# Mutating a minibinder against an Asgard glycosyl transferase family 28 protein

The target was a glycosyl transferase family 28 C-terminal domain-containing protein from the Asgard group.

Target sequence: METPFRENSWSSIWRSITLIFVTVGTAHFDPLIQKMDELSKTGELNESIIGQIGRGTYIPKYFRYFRFLKHLNRAYDKASVIVSTGGAGTTMECVTRGLKLVVIENTTLMEGHQAQLLREMEKRGHLIWCKNLDKIAASIEEAKKKTFTKFTTDDNLATKYIRELLENQQH

Starting binder sequence: NMREILKKMFTILVFAYLKRHTASKAKIRKMQKEVENLIDELAREGHKDIAKKFKILLKIFFKDILNQ

Here is the predicted structure of the unmutated complex.
């Protein structure tokens, strides 16, 4: 079992290496973490994984993980591909920076504004929306090959304020 | 809790902004009501100062979108 990943763990990672960053945010999505653990065990992805497992109960055995960190910018900086559950904050962080983003949403019913946001971002070429967990490895490989367009937006005071509050909360 | 409320508000606001030119005014007003309910929830959970600031900012946000 890997030692939990902590803020000081970044110092042991070489500056030039990349990794796959898997995040469920502060929520949970154990099936995704289990699938990524399986892929890490088999070596299928040919790349190290760091995972944010949030409040999940499945503990990965074949990649390092954390639940909450003060700053996620190092994870974003190291990532060759980000795999996320599609929260608006993570989505906006990735698409405004032009990062390679694969989204797998943790609901089977695509209702509400999160699904609407993901459909719009996918239509615009800002992310890959993986609809089936069994296809996650293929979606990751597709993301490595694809050029993602940057999403540009005019900031408004309300969304800027929300982002500031979420960064200060950390949890 | 506050973080989950903020995430919901952010999602609605980003989507309303993205669809500001194509969504009906009725749909935008429905999203505005959803955000107003979330602000009230913030106040009920003890975040009154933050809720007061959002009442101002979101009124401006939705006024701008609905007048386009």
């Amino acid at each position: 079992m890997e030692t939990p990943f902590r803020e000081n763990s970044w110092s042991s990672i070489w500056r030039s290496i990349t990794l796959i960053f898997v995040t469920v945010g502060t929520a949970h999505f154990d099936p995704l973490i289990q699938k990524m653990d399986e892929l890490s065990k088999t070596g299928e992805l040919n790349e190290s994984i760091i995972g944010q497992i949030g409040r999940g109960t499945y503990i990965p055995k074949y990649f390092r993980y954390f639940r909450f960190l003060k700053h996620l910018n190092r994870a974003y900086d190291k990532a060759s591909v980000i795999v996320s559950t599609g929260g608006a904050g993570t989505t906006m962080e990735c698409v405004t920076r032009g990062l390679k983003l694969v989204v797998i949403e943790n609901t089977t019913l695509m209702e509400g504004h999160q699904a609407q946001l993901l459909r719009e971002m996918e239509k615009r070429g800002h992310l890959i929306w993986c609809k089936n967990l069994d296809k996650i490895a293929a979606s990751i490989e597709e993301a490595k090959k694809k050029t993602f367009t940057k999403f540009t937006t005019d900031d408004n005071l309300a969304t800027k304020y929300i982002r500031e509050l979420l960064e200060n909360q950390q949890h | 809790n506050m973080r989950e409320i903020l995430k919901k508000m952010f999602t609605i606001l980003v989507f309303a902004y993205l669809k500001r030119h194509t969504a009906s005014k009725a749909k935008i007003r429905k999203m505005q009501k959803e955000v107003e309910n979330l602000i009230d929830e913030l106040a009920r959970e003890g975040h009154k100062d933050i809720a007061k600031k959002f009442k101002i900012l979101l009124k401006i946000f939705f006024k701008d979108i609905l007048n386009q």

Every structure and every effect on binding described here was a computational prediction, not a measurement.

Candidate 1. N1S was best thought of as neutral for predicted binding. The binder's first residue sat in a loop and made no lasting contact with the target as either asparagine or serine, which probably explained the indifference. The starting binder remained the parent sequence, the best design so far and the basis for the next mutation.

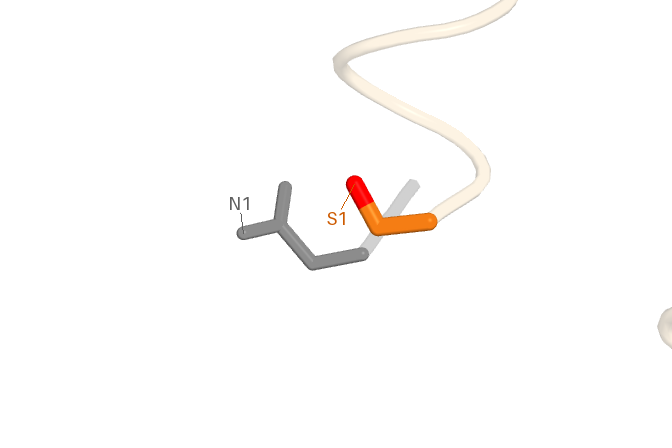
N1S is shown with the old side chain gray and the new one orange; target residues, blue in other close-ups, were too distant to draw. In every panel, a dashed line is a polar contact in that particular model; the text follows the consensus of the predictions, so the two can differ.

Candidate 2. With F10I, the binder was predicted to bind less readily. On helix 1, F10 had nestled among the target's A88, G89, M92, T159, I162 and R163, whereas the mutant could not be placed reliably. Isoleucine is also hydrophobic, but its branch next to the backbone may have been a poor shape for this pocket. The mutation was dropped.

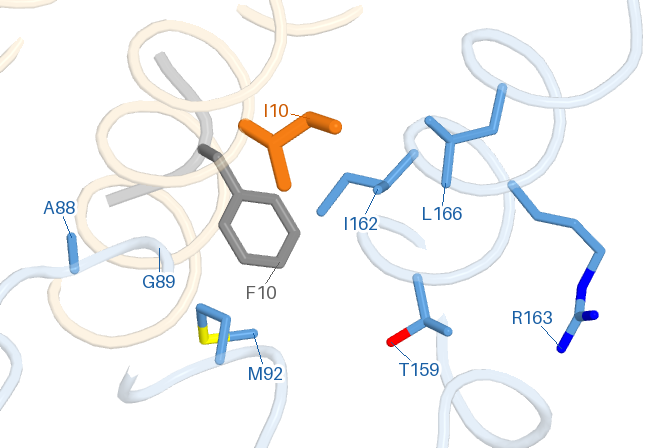
F10I is shown among target residues A88, G89, M92, T159, I162 and R163.

Candidate 3. The computed effect of L6W on binding, judged against the parent sequence, was a reduction. L6, on binder helix 1, had rested against the target's L165 and L166. With tryptophan no dependable binding arrangement emerged, perhaps because the large ring could not fit against those leucines. L6 stayed.

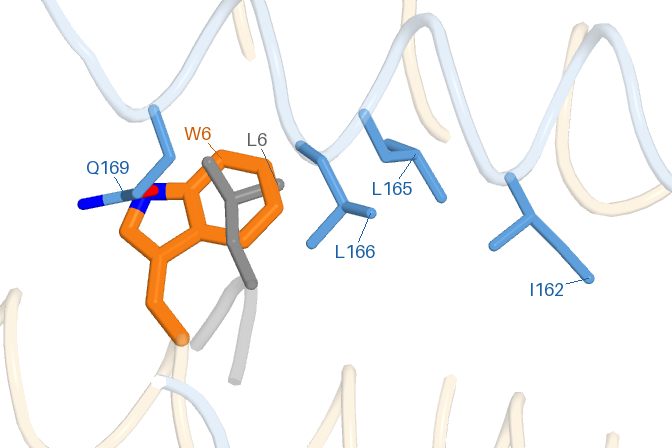
L6W is shown beside target residues I162, L165, L166 and Q169.

Candidate 4. For the F10N variant, predicted affinity fell, and the binder's position became uncertain. Asparagine is smaller than phenylalanine, and its amide needs hydrogen-bond partners that target side chains such as M92 and I162 were unlikely to supply. The parent sequence was unchanged.

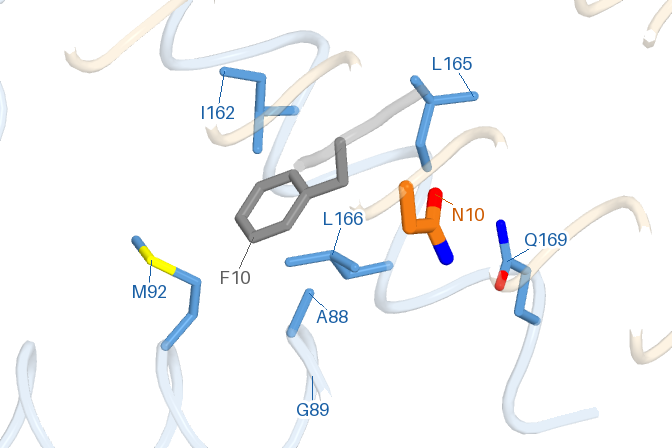
F10N is shown with target residues A88, G89, M92 and I162.

Candidate 5. F10L amounted to a large upgrade to predicted binding. Leucine kept contact with the target's A88, T159, I162 and R163 but did not reach G89 or M92 in this model, while binder Y17 gained a contact with target T153. Since isoleucine, of equal size, had done worse than phenylalanine, shape seemed to matter: leucine branches one carbon farther out and may have seated the helix more comfortably. This candidate became the parent sequence.

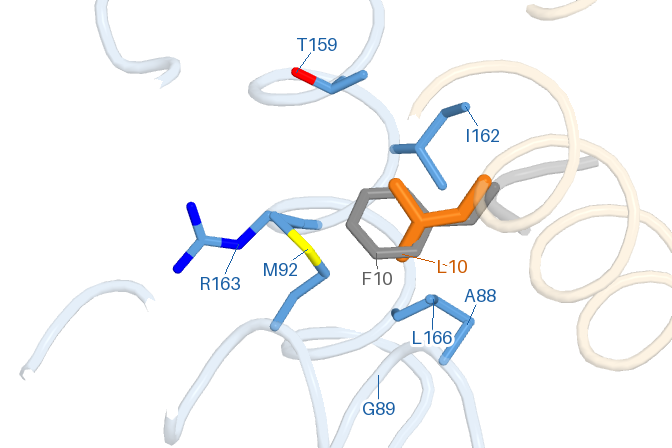
F10L is shown among target residues A88, G89, M92, T159, I162 and R163.

Candidate 6. Carrying F54L, the binder was expected to bind about as before. On helix 3, leucine retained the ring's contacts with target Y161 and I162 but lost L165. Elsewhere, binder T11 reached target L117, and binder R3 lost its hydrogen bond to the backbone of target Q169. A smaller hydrophobic residue apparently sufficed, but the parent sequence stayed as it was.

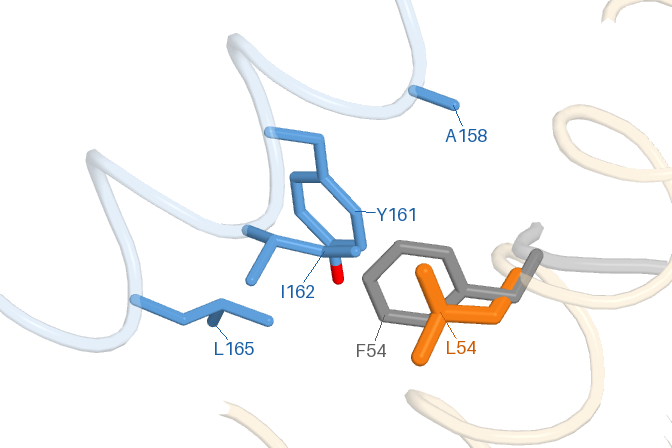
F54L is shown near target residues A158, Y161, I162 and L165.

Candidate 7. The predicted effect of R3F+F15H+K53Y on binding was a large reduction. On helix 1, R3 had touched target T26 and L166 and hydrogen-bonded to the backbone of L166 and Q169, while binder F15 had lain against target H113 and Q116. On helix 3, K53 had leaned on target Y161. The mutant had no trustworthy placement, and the blame could not be divided among its mutations. None was kept.

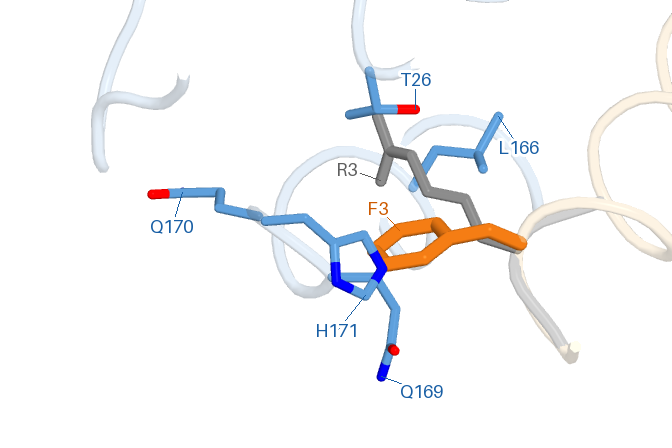
R3F is shown with the variant overlaid on the parent's pose, near target residues T26, L166, Q169 and Q170.

Candidate 8. For the L10H variant, computed affinity fell sharply. Leucine had fitted among the target's A88, T159, I162 and R163, but histidine left the complex poorly defined. As with asparagine, a polar group probably cost too much to bury here. L10 was retained.

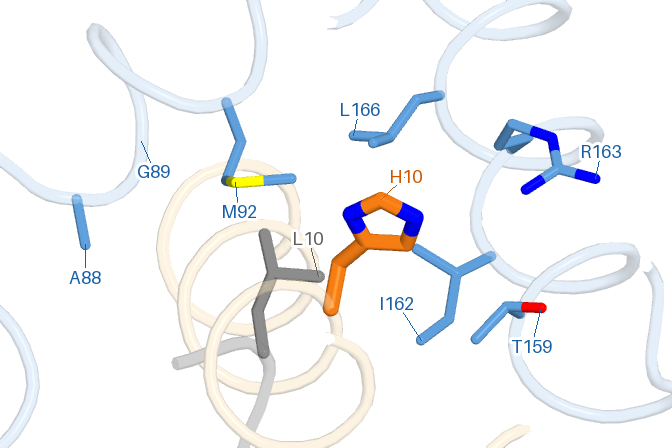
L10H is shown among target residues A88, M92, T159, I162 and R163.

Candidate 9. L57S counted as a downgrade to predicted binding. On helix 3, L57 had covered target A158 and Y161, whereas serine only grazed A158. Binder T11 gained a contact with target L117, but the lost hydrophobic packing probably mattered more. The mutation was set aside.

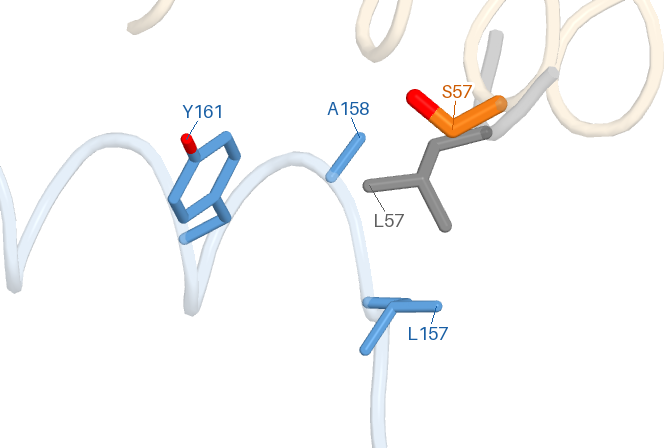
L57S is shown beside target residues L157, A158 and Y161.

Candidate 10. With L6Y, the modelled binder bound less readily. Tyrosine kept contact with target L165 and L166 but exchanged I162 for Q169, and binder T11 and F15 both reached target L117. Together with the tryptophan result, this suggested that a bulky aromatic residue suited the patch less well than leucine, despite the added contacts. The parent sequence stood.

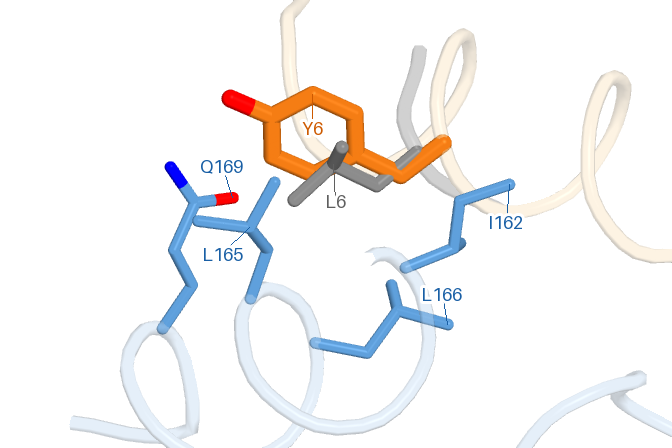
L6Y is shown beside target residues I162, L165, L166 and Q169.

Candidate 11. The computed effect of F61H on binding was a large improvement. On helix 3, phenylalanine had rested against target N156 and A158; histidine instead formed a hydrogen bond with N156. Binder T11 and F15 gained contacts with target L117, and binder L13 with target A158, although binder R3 lost its bond to the backbone of target Q169. A polar ring was plausibly a better partner for the asparagine amide. F61H joined F10L in the parent sequence.

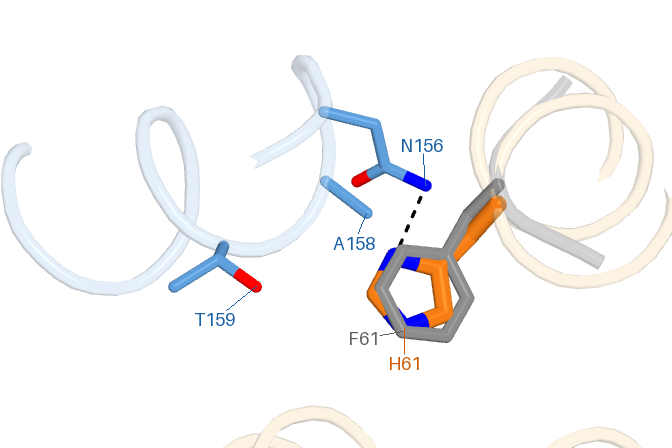
F61H is shown near target residues N156, A158 and T159.

Candidate 12. For the I50S variant, predicted affinity fell steeply. I50, on helix 3, had only brushed target Y161 and L165. Serine still brushed Y161, and binder R3 regained its bond to the backbone of target Q169, so the contacts did not explain the loss. Isoleucine may instead have supported the binder's own fold, and it was kept.

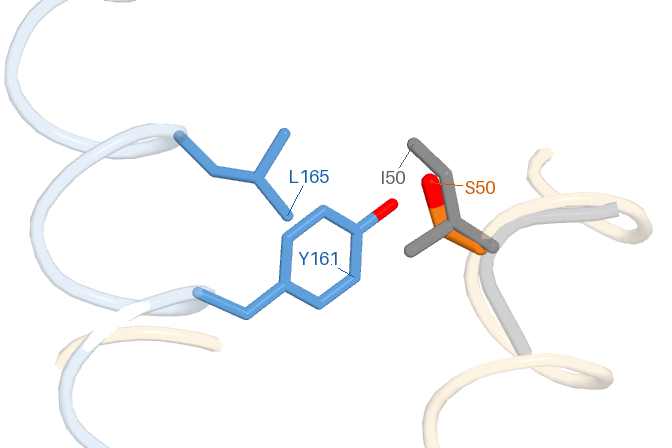
I50S is shown near target residues Y161 and L165.

Candidate 13. L18K+M31S+D64Y represented a large downgrade to predicted binding. On helix 1, L18 had contacted target E120, M121, R124 and F151, with its backbone hydrogen-bonded to R124. On helix 2, M31 had touched target H113, while binder D64 had no persistent target partner. The mutant could not be positioned with confidence. Losing hydrophobic side chains was a plausible cause, but no mutation was tested alone, and all were discarded.

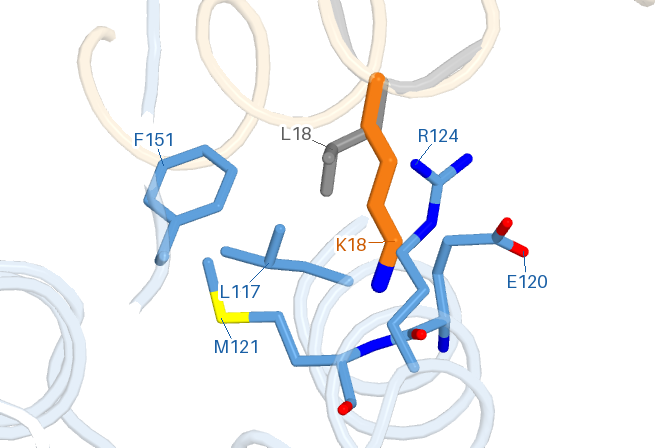
L18K is shown with the variant overlaid on the parent's pose, near target residues E120, M121, R124 and F151.

Candidate 14. With L6V, the binder was predicted to bind far less readily. Leucine had touched target L165 and L166 in this parent, whereas valine touched I162 and L166. Binder M9 also lost target I162, and binder L13 lost target A158. Valine is shorter and less favorable in helices, so position 6 seemed to need leucine's intermediate size and shape. L6 again stayed.

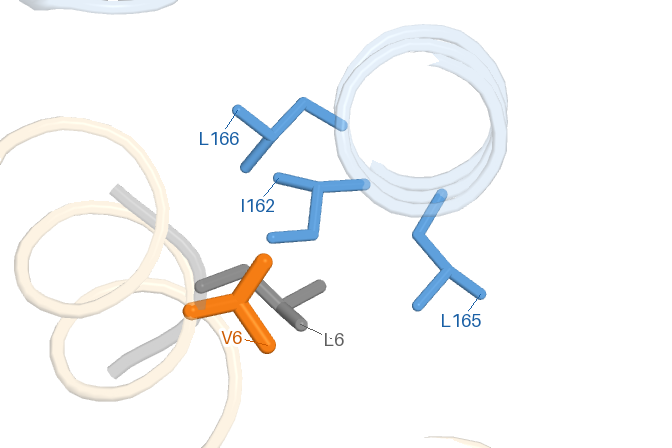
L6V is shown beside target residues I162, L165 and L166.

Candidate 15. The predicted effect of K7D+Y17H+F54L on binding was an improvement. On helix 1, K7 had leaned on target L166; aspartate instead met G87 and A88 and hydrogen-bonded to the backbone of A88 and G89. Backbone NH groups at the start of a helix are natural partners for a carboxylate, which may have helped. Farther along helix 1, Y17 had touched target F151 and T153 and hydrogen-bonded to T153 and the D154 backbone, whereas histidine merely skimmed N156. Binder L54 kept target Y161 and I162 but lost L165. Because F54L alone had been neutral in an earlier parent, the gain probably involved position 7, position 17 or both. All three mutations entered the parent sequence.

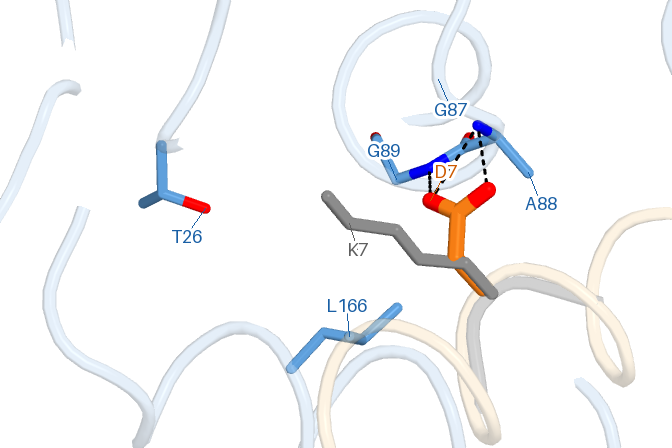
K7D is shown with target residues T26, G87, A88, G89 and L166.

Candidate 16. For the F15L variant, computed affinity stayed about level. This helix 1 position kept target Q116 and traded L117 for H113, while binder L57 picked up target L157. The aromatic ring appeared dispensable, but the mutation was not carried forward.

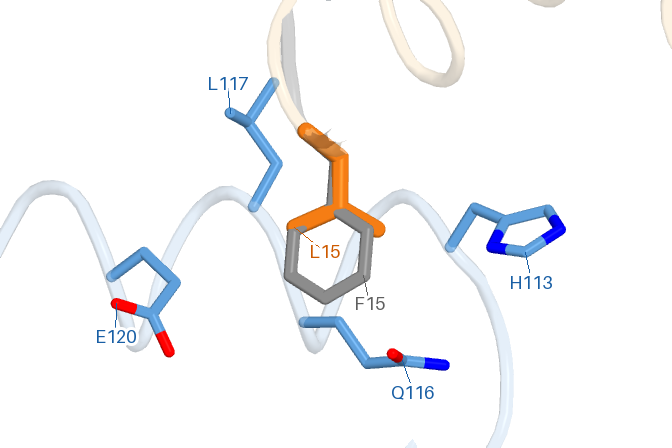
F15L is shown near target residues H113, Q116, L117 and E120.

Candidate 17. R3K could be regarded as neutral for predicted binding. Lysine lost arginine's contacts with target T26 and Q169 but preserved the hydrogen bond to the backbone of Q170. Either long, positively charged donor seemed adequate, and the parent sequence kept R3.

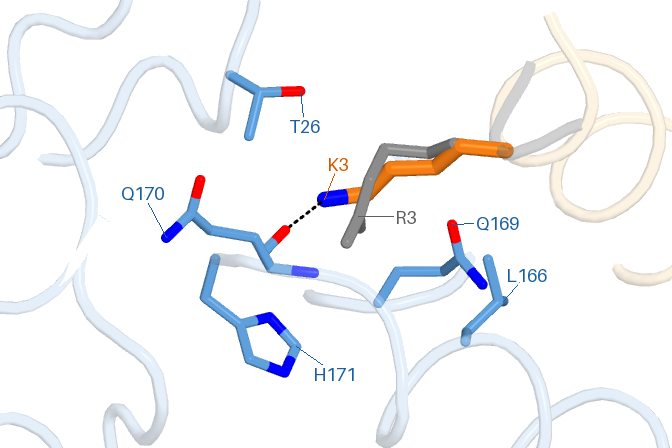
R3K is shown near target residues T26, Q169 and Q170.

Candidate 18. Bearing D7K+H17Y+K53R, the binder was expected to bind much less readily. K7 returned to target L166, giving up the backbone bonds to A88 and G89. Binder Y17 touched target F151 instead of N156, and R53 leaned on target Y161 as lysine had. Binder R3 lost target T26 and switched its bond from the backbone of Q170 to that of L166, while binder M2 and L13 gained target Q169 and T159, respectively. The result was consistent with a useful role for D7, though it did not isolate one. The candidate was dropped.

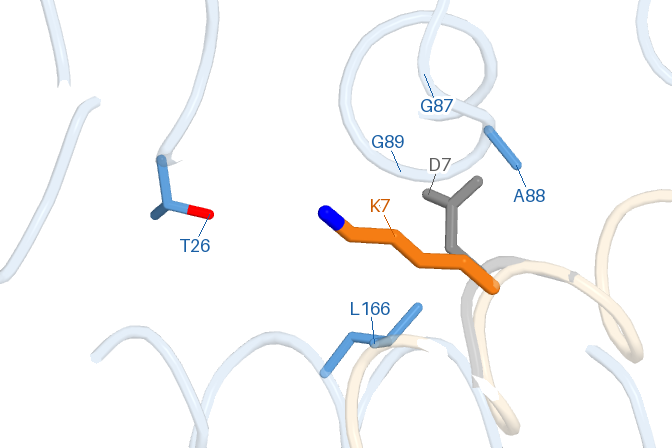
D7K is shown with target residues T26, G87, A88, G89 and L166.

Candidate 19. The computed effect of L57F on binding was neutral. Phenylalanine kept target A158 and Y161 and added L157. Given the loss with serine, this position seemed to need hydrophobic bulk, of which leucine already supplied enough. L57 remained.

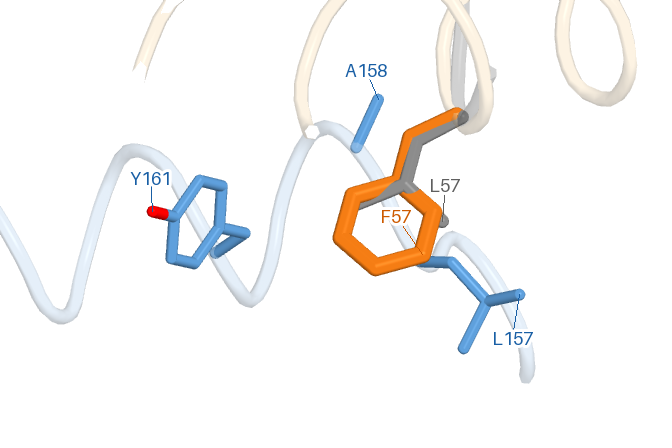
L57F is shown beside target residues L157, A158 and Y161.

The best design overall was candidate 15, which carried K7D+F10L+Y17H+F54L+F61H relative to the start. Its interface was modelled with confidence, and its predicted binding was far better than the starting binder's.

Final binder sequence: NMREILDKMLTILVFAHLKRHTASKAKIRKMQKEVENLIDELAREGHKDIAKKLKILLKIHFKDILNQ

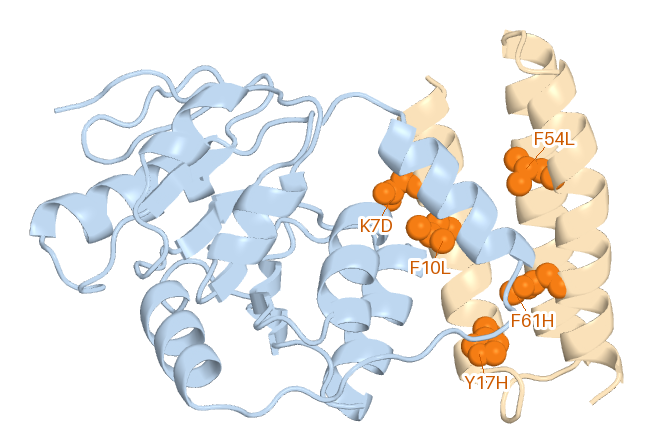
The final complex is shown with the target pale blue, the binder pale orange and the side chains that differ from the start as orange spheres.

For this target, the predictions favored closely fitted hydrophobic side chains on binder helices 1 and 3, facing the target helix from L157 to L166. Leucine was the best residue tried at binder positions 6 and 10, while positions 15, 54 and 57 accepted leucine or phenylalanine. Around that core, they favored polar groups with specific partners: histidine at 61 for target N156, arginine or lysine at 3 for the target's C-terminal backbone and, less certainly, aspartate at 7 for the backbone of target A88 and G89, tested only alongside histidine at 17. They also favored keeping binder I50, despite its modest contact with the target. They argued against large aromatics or valine at binder position 6, isoleucine, phenylalanine or polar residues at 10, and serine at 50 or 57.